The target was a glutaredoxin-like protein. The binding site lay across a stretch of its helices and loops rich in aromatic side chains, and the binder was a helical miniprotein of 85 residues.

Target sequence: MSTNRRILTKKTENISNFINNYHSDVINEVEESITNNRVVVVGMAYNPHVSKVNKVLGEQGVQFKYLEYGSYFSMWSQRLSIKMFTGFPTYPQVFVDGTLIGGCDDTIKELNEGTLFNDLKKK

Starting binder sequence: DAVEEFISQFGGRRLEILVELALGMTDEEIRESLRRIFEEVKEEFEKEEGRKFTEEELKEVEEIFKKGVEEFIEEVRKEREFRAQ

Computed backbone of the complex, before any changes:
């Protein structure tokens, strides 16, 4: 593990089981998607940052799978479970080759200044 | 997009708090509360923008809101069932 974020490890067995199973179907879908697709965006409807990152990736010719989990009116517990899984507190959550690279601003910075997208852009 | 920004503003800060209160409310109380919050956020949004929604924008936000209210009520029902287990 390369992070310094503190994560409480001492839990009762029943609470560990609850956490491990909390919307595990959504977590399975996210894991499968980041395994089978080079670029994945996880987001929600009506979020301007999600809309922006999808637009920017499209303009750069990057193919990506978009996973949408509800809106402000729905699926808030599923979105919470995804945050618990990744440790990242906001949407969008963008993955390149199975690695979480961050949200909208992080992705734009990587596109402009990084190398992770170099073989994924058109031309 | 004004519609997307409004929905984000309405949903992102107001709905999270209402979820816990809604568990103890009837469907009609939920609808009334959501309508009141919608009108409050709409007034604030139009003031910040310095203009009112166009007829087209208002139609779109109303459609999203009405559909969203029914989704919210269904999600509250699911949460009550989950907590009763």

All structures and effects described here came from computational prediction rather than measurement, and real binding may differ.

In the starting model, the binder's first helix met the target's Tyr46, Asn47, Pro48, Ser51, Tyr72 and Phe73. Its second helix touched Tyr72, Phe73 and Trp76, and its fourth reached Tyr46, Ser74, Trp76 and Phe18. Each round altered the baseline, meaning the best design up to that point. Substitutions always refer to the binder.

Under Phe82Tyr, in round 1, predicted binding to the target was essentially unaffected. Position 82, near the end of the fourth helix, rested against the target's Phe18 with either residue. Tyrosine kept the aromatic ring, and its added hydroxyl apparently made little difference. The starting design remained the baseline.

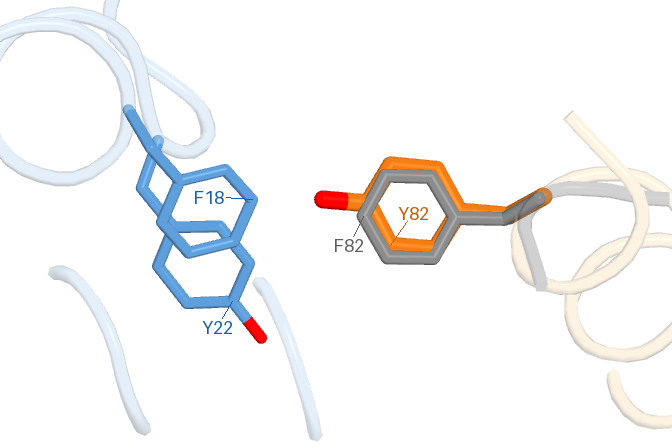
Phe82Tyr beside the target's Phe18 and Tyr22, with the old side chain in gray, the new one in orange and target residues in blue. These views use one predicted model apiece and draw its polar contacts as dashes; the text follows the consensus of the predictions, so the two can differ.

Under Val19Ile, in round 2, predicted affinity held steady. Both side chains lay against the target's Trp76 from the second helix. Isoleucine shares valine's branch at the beta carbon, next to the backbone, and its extra carbon seemed to be tolerated without benefit. Valine stayed.

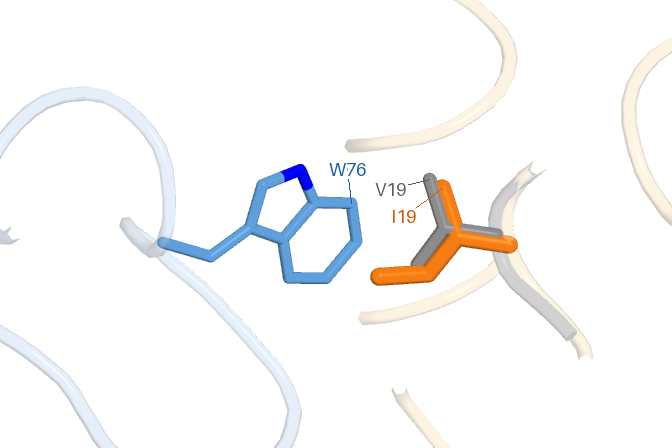
Val19Ile with the target's Trp76.

For the Ile7Met variant of round 3, the computed strength of binding grew. Isoleucine in the first helix had touched only the target's Tyr46, whereas the longer, flexible methionine also reached Tyr72 and Phe73. The binder's Phe65 and Phe72 gained contact with the target's Phe73, and its Val76 with Trp76. In exchange, Ser8 lost its hydrogen bond and packing with the target's Tyr72, and Leu15 left Phe73. The broader nonpolar contact probably outweighed those losses, and this variant became the baseline.

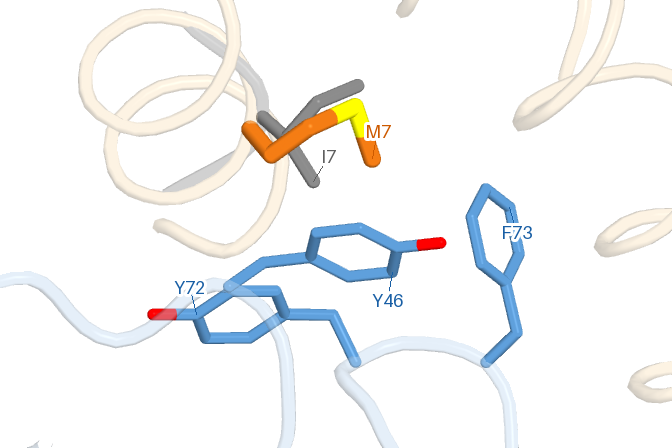
Ile7Met among the target's Tyr46, Tyr72 and Phe73.

Round 4 combined Met7Gln with Glu71Tyr, and the modelled grip on the target was far looser than before. No reliable bound arrangement emerged. Glutamine put a polar amide where methionine had lain among aromatic rings, while tyrosine added bulk at a fourth-helix position that had only grazed the target's Ser71, Phe73 and Ser74. Either could have been responsible, and both were discarded.

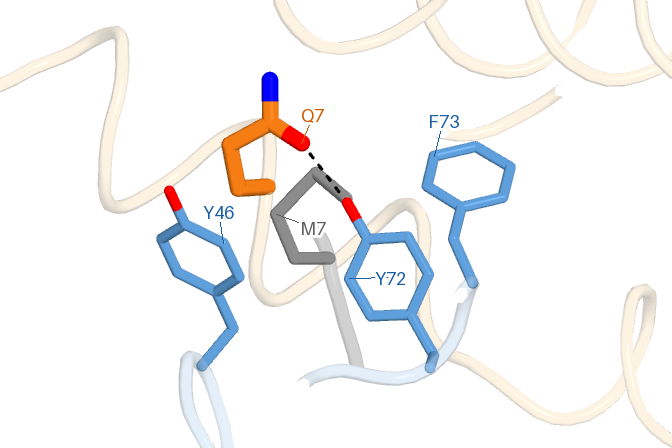
Met7Gln with the target's Tyr46, Tyr72 and Phe73.

Under Val76Ile, in round 5, binding was predicted to be worse. Valine in the fourth helix had sat against the target's Trp76, but the larger isoleucine hardly met it. The binder also lost the hydrogen bond from Glu79 to the target's Ser77 and the contact of Phe82 with Tyr22. The extra carbon may have nudged this end of the helix away, and valine was retained.

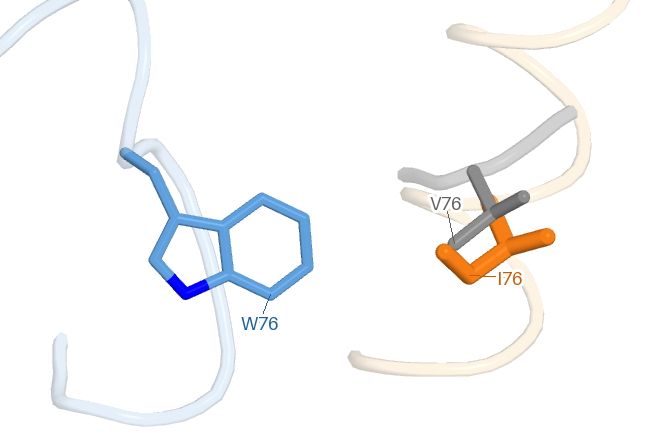
Val76Ile beside the target's Trp76.

Under Glu46Gln, in round 6, the expected affinity stayed about level. This third-helix position made no lasting contact with the target as either acid or amide, which probably explained why removing its charge mattered so little. The baseline was unchanged.

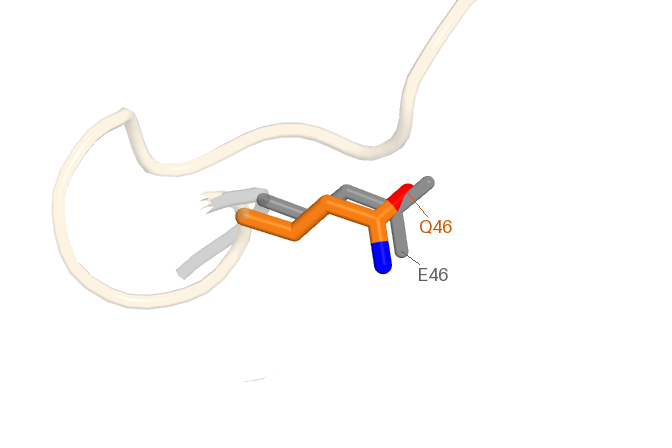
Glu46Gln, with no target residue close enough to be drawn.

For the Ser8Thr variant of round 7, the predicted strength of binding shrank sharply. Serine in the first helix had nestled against the target's Pro48, and with threonine the complex could no longer be modelled with confidence. Threonine keeps the hydroxyl and adds only a methyl group, so the result suggested very little spare room, although its weaker preference for helices may also have counted. Serine stayed.

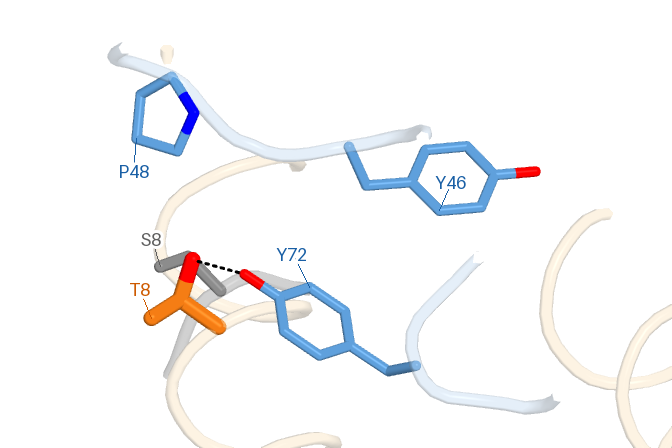
Ser8Thr near the target's Tyr46, Pro48 and Tyr72.

Round 8 paired Phe72Trp with Phe82Leu, and the variant's predicted grip was much looser. Again the binder had no dependable placement. Within the fourth helix, Phe72 had contacted the target's Phe73 and Trp76, and Phe82 its Phe18 and Tyr22. Tryptophan might have crowded the first site, and leucine removed an aromatic ring from the second, but their effects could not be separated. Neither was kept.

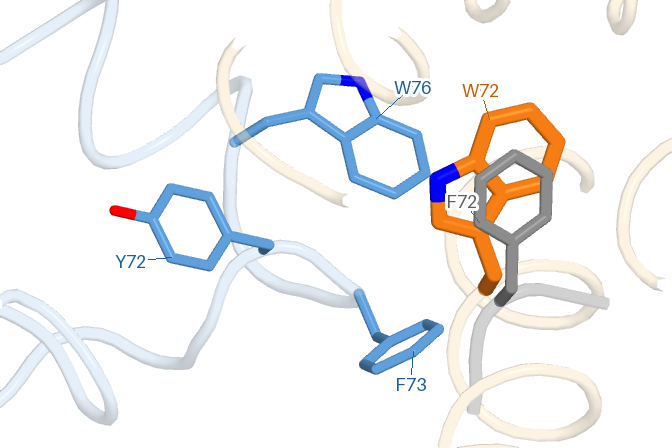
Phe72Trp with the target's Tyr72, Phe73 and Trp76.

Under Arg14Ile and Leu15Val together, in round 9, modelled binding was far worse. In the second helix, isoleucine found the target's Phe73 where arginine had made no stable contact, but the shorter valine lost leucine's hold on Tyr72. The binder's Ser8 regained its packing and hydrogen bond with that tyrosine. However, Phe65 parted from the target's Phe73, Val76 from Trp76 and Glu79 from Ser77. Adjacent beta-branched residues may have disturbed the helix and shifted the binder, and the pair was dropped.

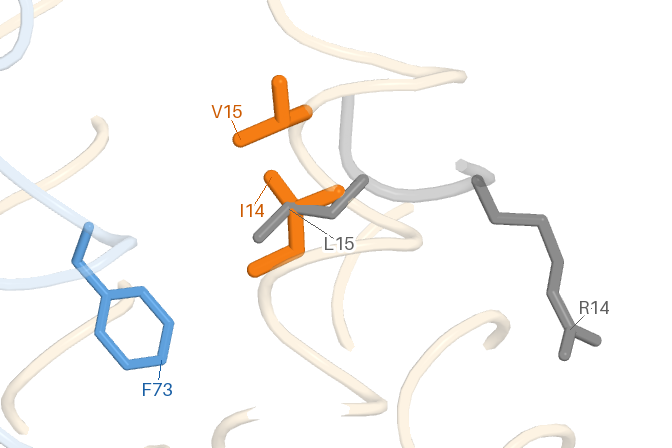
Arg14Ile and Leu15Val near the target's Phe73, with the old binder laid onto the new pose.

Under Phe10Ile and Phe82Tyr, in round 10, predicted affinity went up. Isoleucine in the first helix kept the contact with the target's Phe73 using a smaller nonpolar side chain. Tyr82 touched Tyr22, where phenylalanine had touched both Phe18 and Tyr22, and the binder's Ser8 recovered contact with the target's Tyr72. The neutral result for Phe82Tyr in round 1 hinted that position 10 mattered more, but that test used another baseline, so neither substitution could take sole credit. Both joined Met7 in the new baseline.

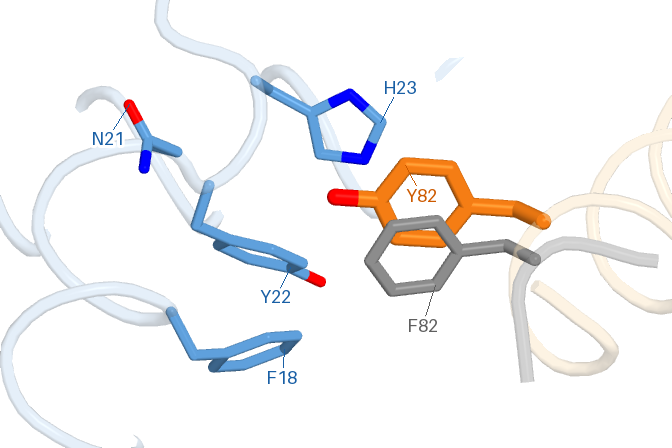
Phe82Tyr with the target's Phe18, Asn21, Tyr22 and His23.

For the Phe72Tyr variant of round 11, the computed strength of binding fell steeply. The ring still met the target's Phe73 and Trp76, and the binder's Leu15 even gained contact with Phe73, so the contacts did not explain the loss. Burying a hydroxyl without a hydrogen-bonding partner is costly, and that may have happened here. Phenylalanine was retained.

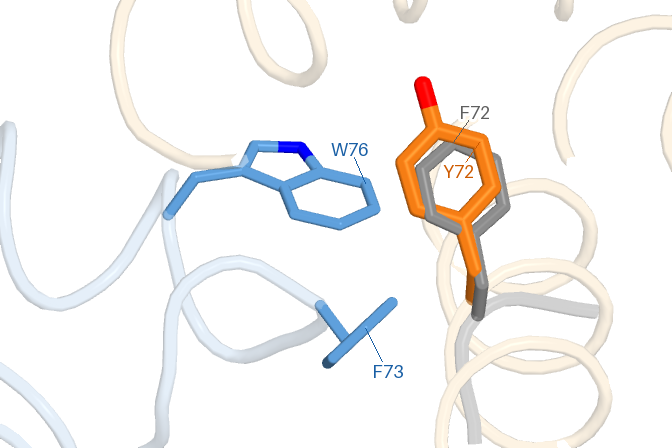
Phe72Tyr beside the target's Phe73 and Trp76.

Round 12 introduced Glu4Met and Tyr82Asp, and the expected grip was looser than before. In the first helix, methionine kept glutamate's contacts with the target's Tyr46 and Pro48 and added Asn47, but gave up the hydrogen bond to Ser51. The short, charged aspartate lost the contact with Tyr22, and the binder's Val76 came away from Trp76. Losses at either end of the interface could have contributed, and both substitutions were set aside.

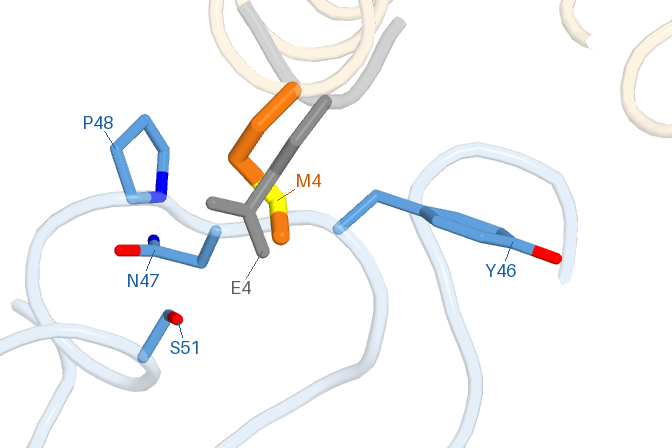
Glu4Met with the target's Tyr46, Asn47, Pro48 and Ser51.

Under Leu58Glu, in round 13, predicted binding was much the same. Neither residue at this fourth-helix position engaged the target consistently, which probably allowed even a change from nonpolar to charged to pass with little effect. Leucine stayed.

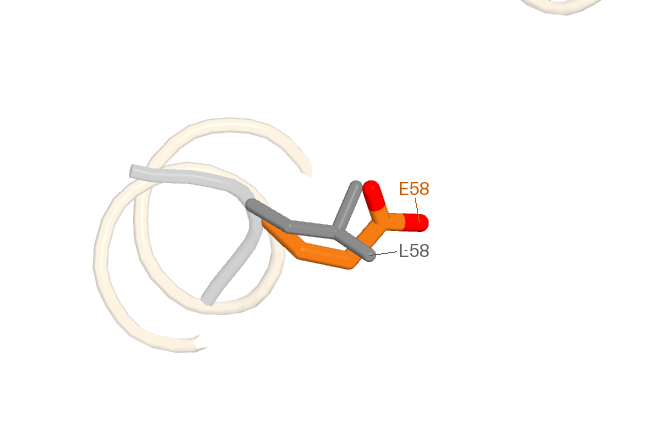
Leu58Glu, with no target residue near enough to show.

Under Val19Leu, in round 14, modelled affinity went down. Leucine still touched the target's Trp76, and the binder's Leu15 gained Phe73. Along the fourth helix, however, Phe72 lost the target's Phe73, Val76 lost Trp76, and Glu79 lost its hydrogen bond to Ser77. Since isoleucine, of the same size, had been tolerated earlier, shape was the likelier cause: leucine branches farther from the backbone and may have displaced its neighbors. Valine was kept.

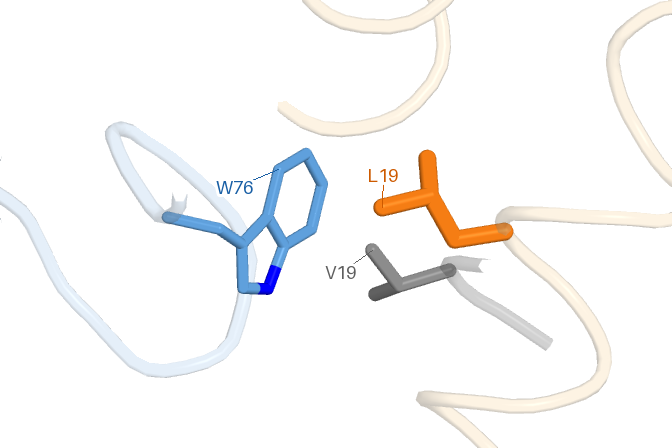
Val19Leu with the target's Trp76.

For the Leu15Met variant of round 15, the predicted strength of binding persisted at about the same level. This second-helix position exchanged the target's Tyr72 for Phe73, while the binder's Tyr82 picked up His23. One aromatic partner seemed about as useful as the other to a long nonpolar side chain. The baseline kept leucine.

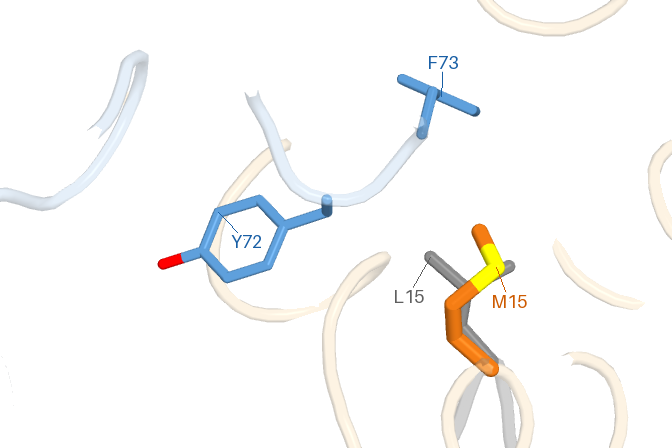
Leu15Met near the target's Tyr72 and Phe73.

In round 16, the Ser8Phe variant's computed grip was far looser than before. Serine had fitted against the target's Pro48 and Tyr72. Phenylalanine kept Pro48 but met His49 in place of Tyr72, and contact with the target's Phe73 passed from the binder's Ile10 to Leu15. Together with the threonine result, this suggested a space suited only to a small residue. Serine remained.

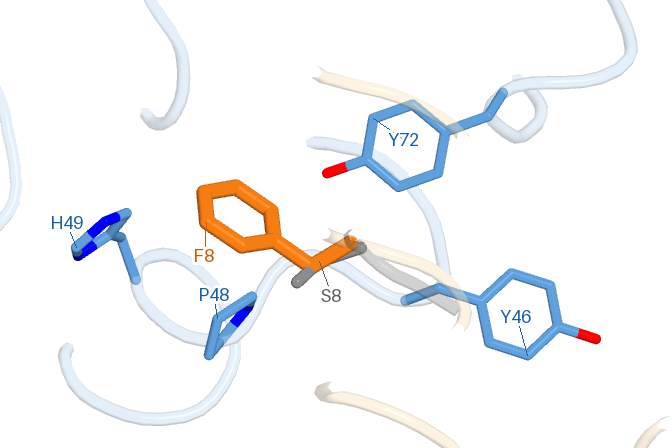
Ser8Phe with the target's Tyr46, Pro48, His49 and Tyr72.

Under Met7Ile, in round 17, predicted binding was better. Methionine had by then been touching the target's Tyr46 and Phe73, and isoleucine touched only Tyr46, so the contacts offered no explanation. This reversed the substitution that had helped in round 3, but positions 10 and 82 had since changed. The preferred residue at position 7 may therefore have depended on its surroundings, perhaps on Ile10 a helical turn away. Isoleucine was carried forward.

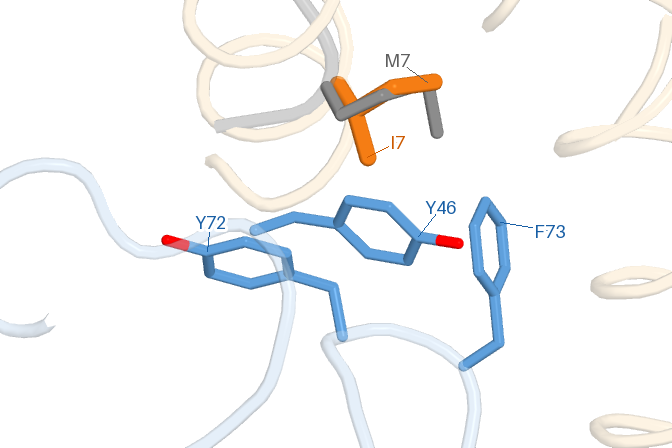
Met7Ile among the target's Tyr46, Tyr72 and Phe73.

That design was the best overall. It differed from the start only by Phe10Ile and Phe82Tyr, yet it had a confidently modelled interface and was predicted to bind far better.

Final binder sequence: DAVEEFISQIGGRRLEILVELALGMTDEEIRESLRRIFEEVKEEFEKEEGRKFTEEELKEVEEIFKKGVEEFIEEVRKEREYRAQ

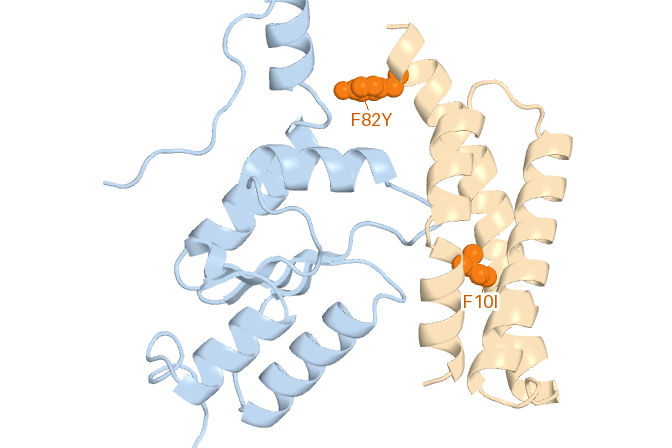
The final complex, with the target in pale blue, the binder in pale orange and the side chains that differ from the start as orange spheres.

The predictions favored closely fitted nonpolar side chains around the target's aromatic residues. In the final model, the binder's Ile7 and Ile64 covered the target's Tyr46, Leu15 met Tyr72, Ile10 and Phe65 met Phe73, and Val19 and Val76 met Trp76. The binder's Phe72 spanned Phe73 and Trp76 and formed a backbone-to-backbone hydrogen bond with the former. Polar contacts accompanied this core, with hydrogen bonds from the binder's Glu4 to Ser51, Glu75 to the backbone of Met75, and Glu79 to Ser77. Its Tyr82 lay against the target's Phe18, Tyr22 and His23.

The modelled preferences were for a small serine at binder position 8, phenylalanine at 72, valine at 76, valine or isoleucine at 19, and leucine or methionine at 15. Position 7 suited isoleucine or methionine according to context, and the best design paired isoleucine at 10 with an aromatic ring at 82. The predictions argued against added bulk at 8 or 76, leucine at 19 and a hydroxyl at 72. Less certainly, because these changes came in pairs, they also disfavored a polar residue at 7, valine at 15, losing the glutamate at 4 and losing the ring at 82. The changes tried away from the interface, at binder positions 46 and 58, brought no predicted gain.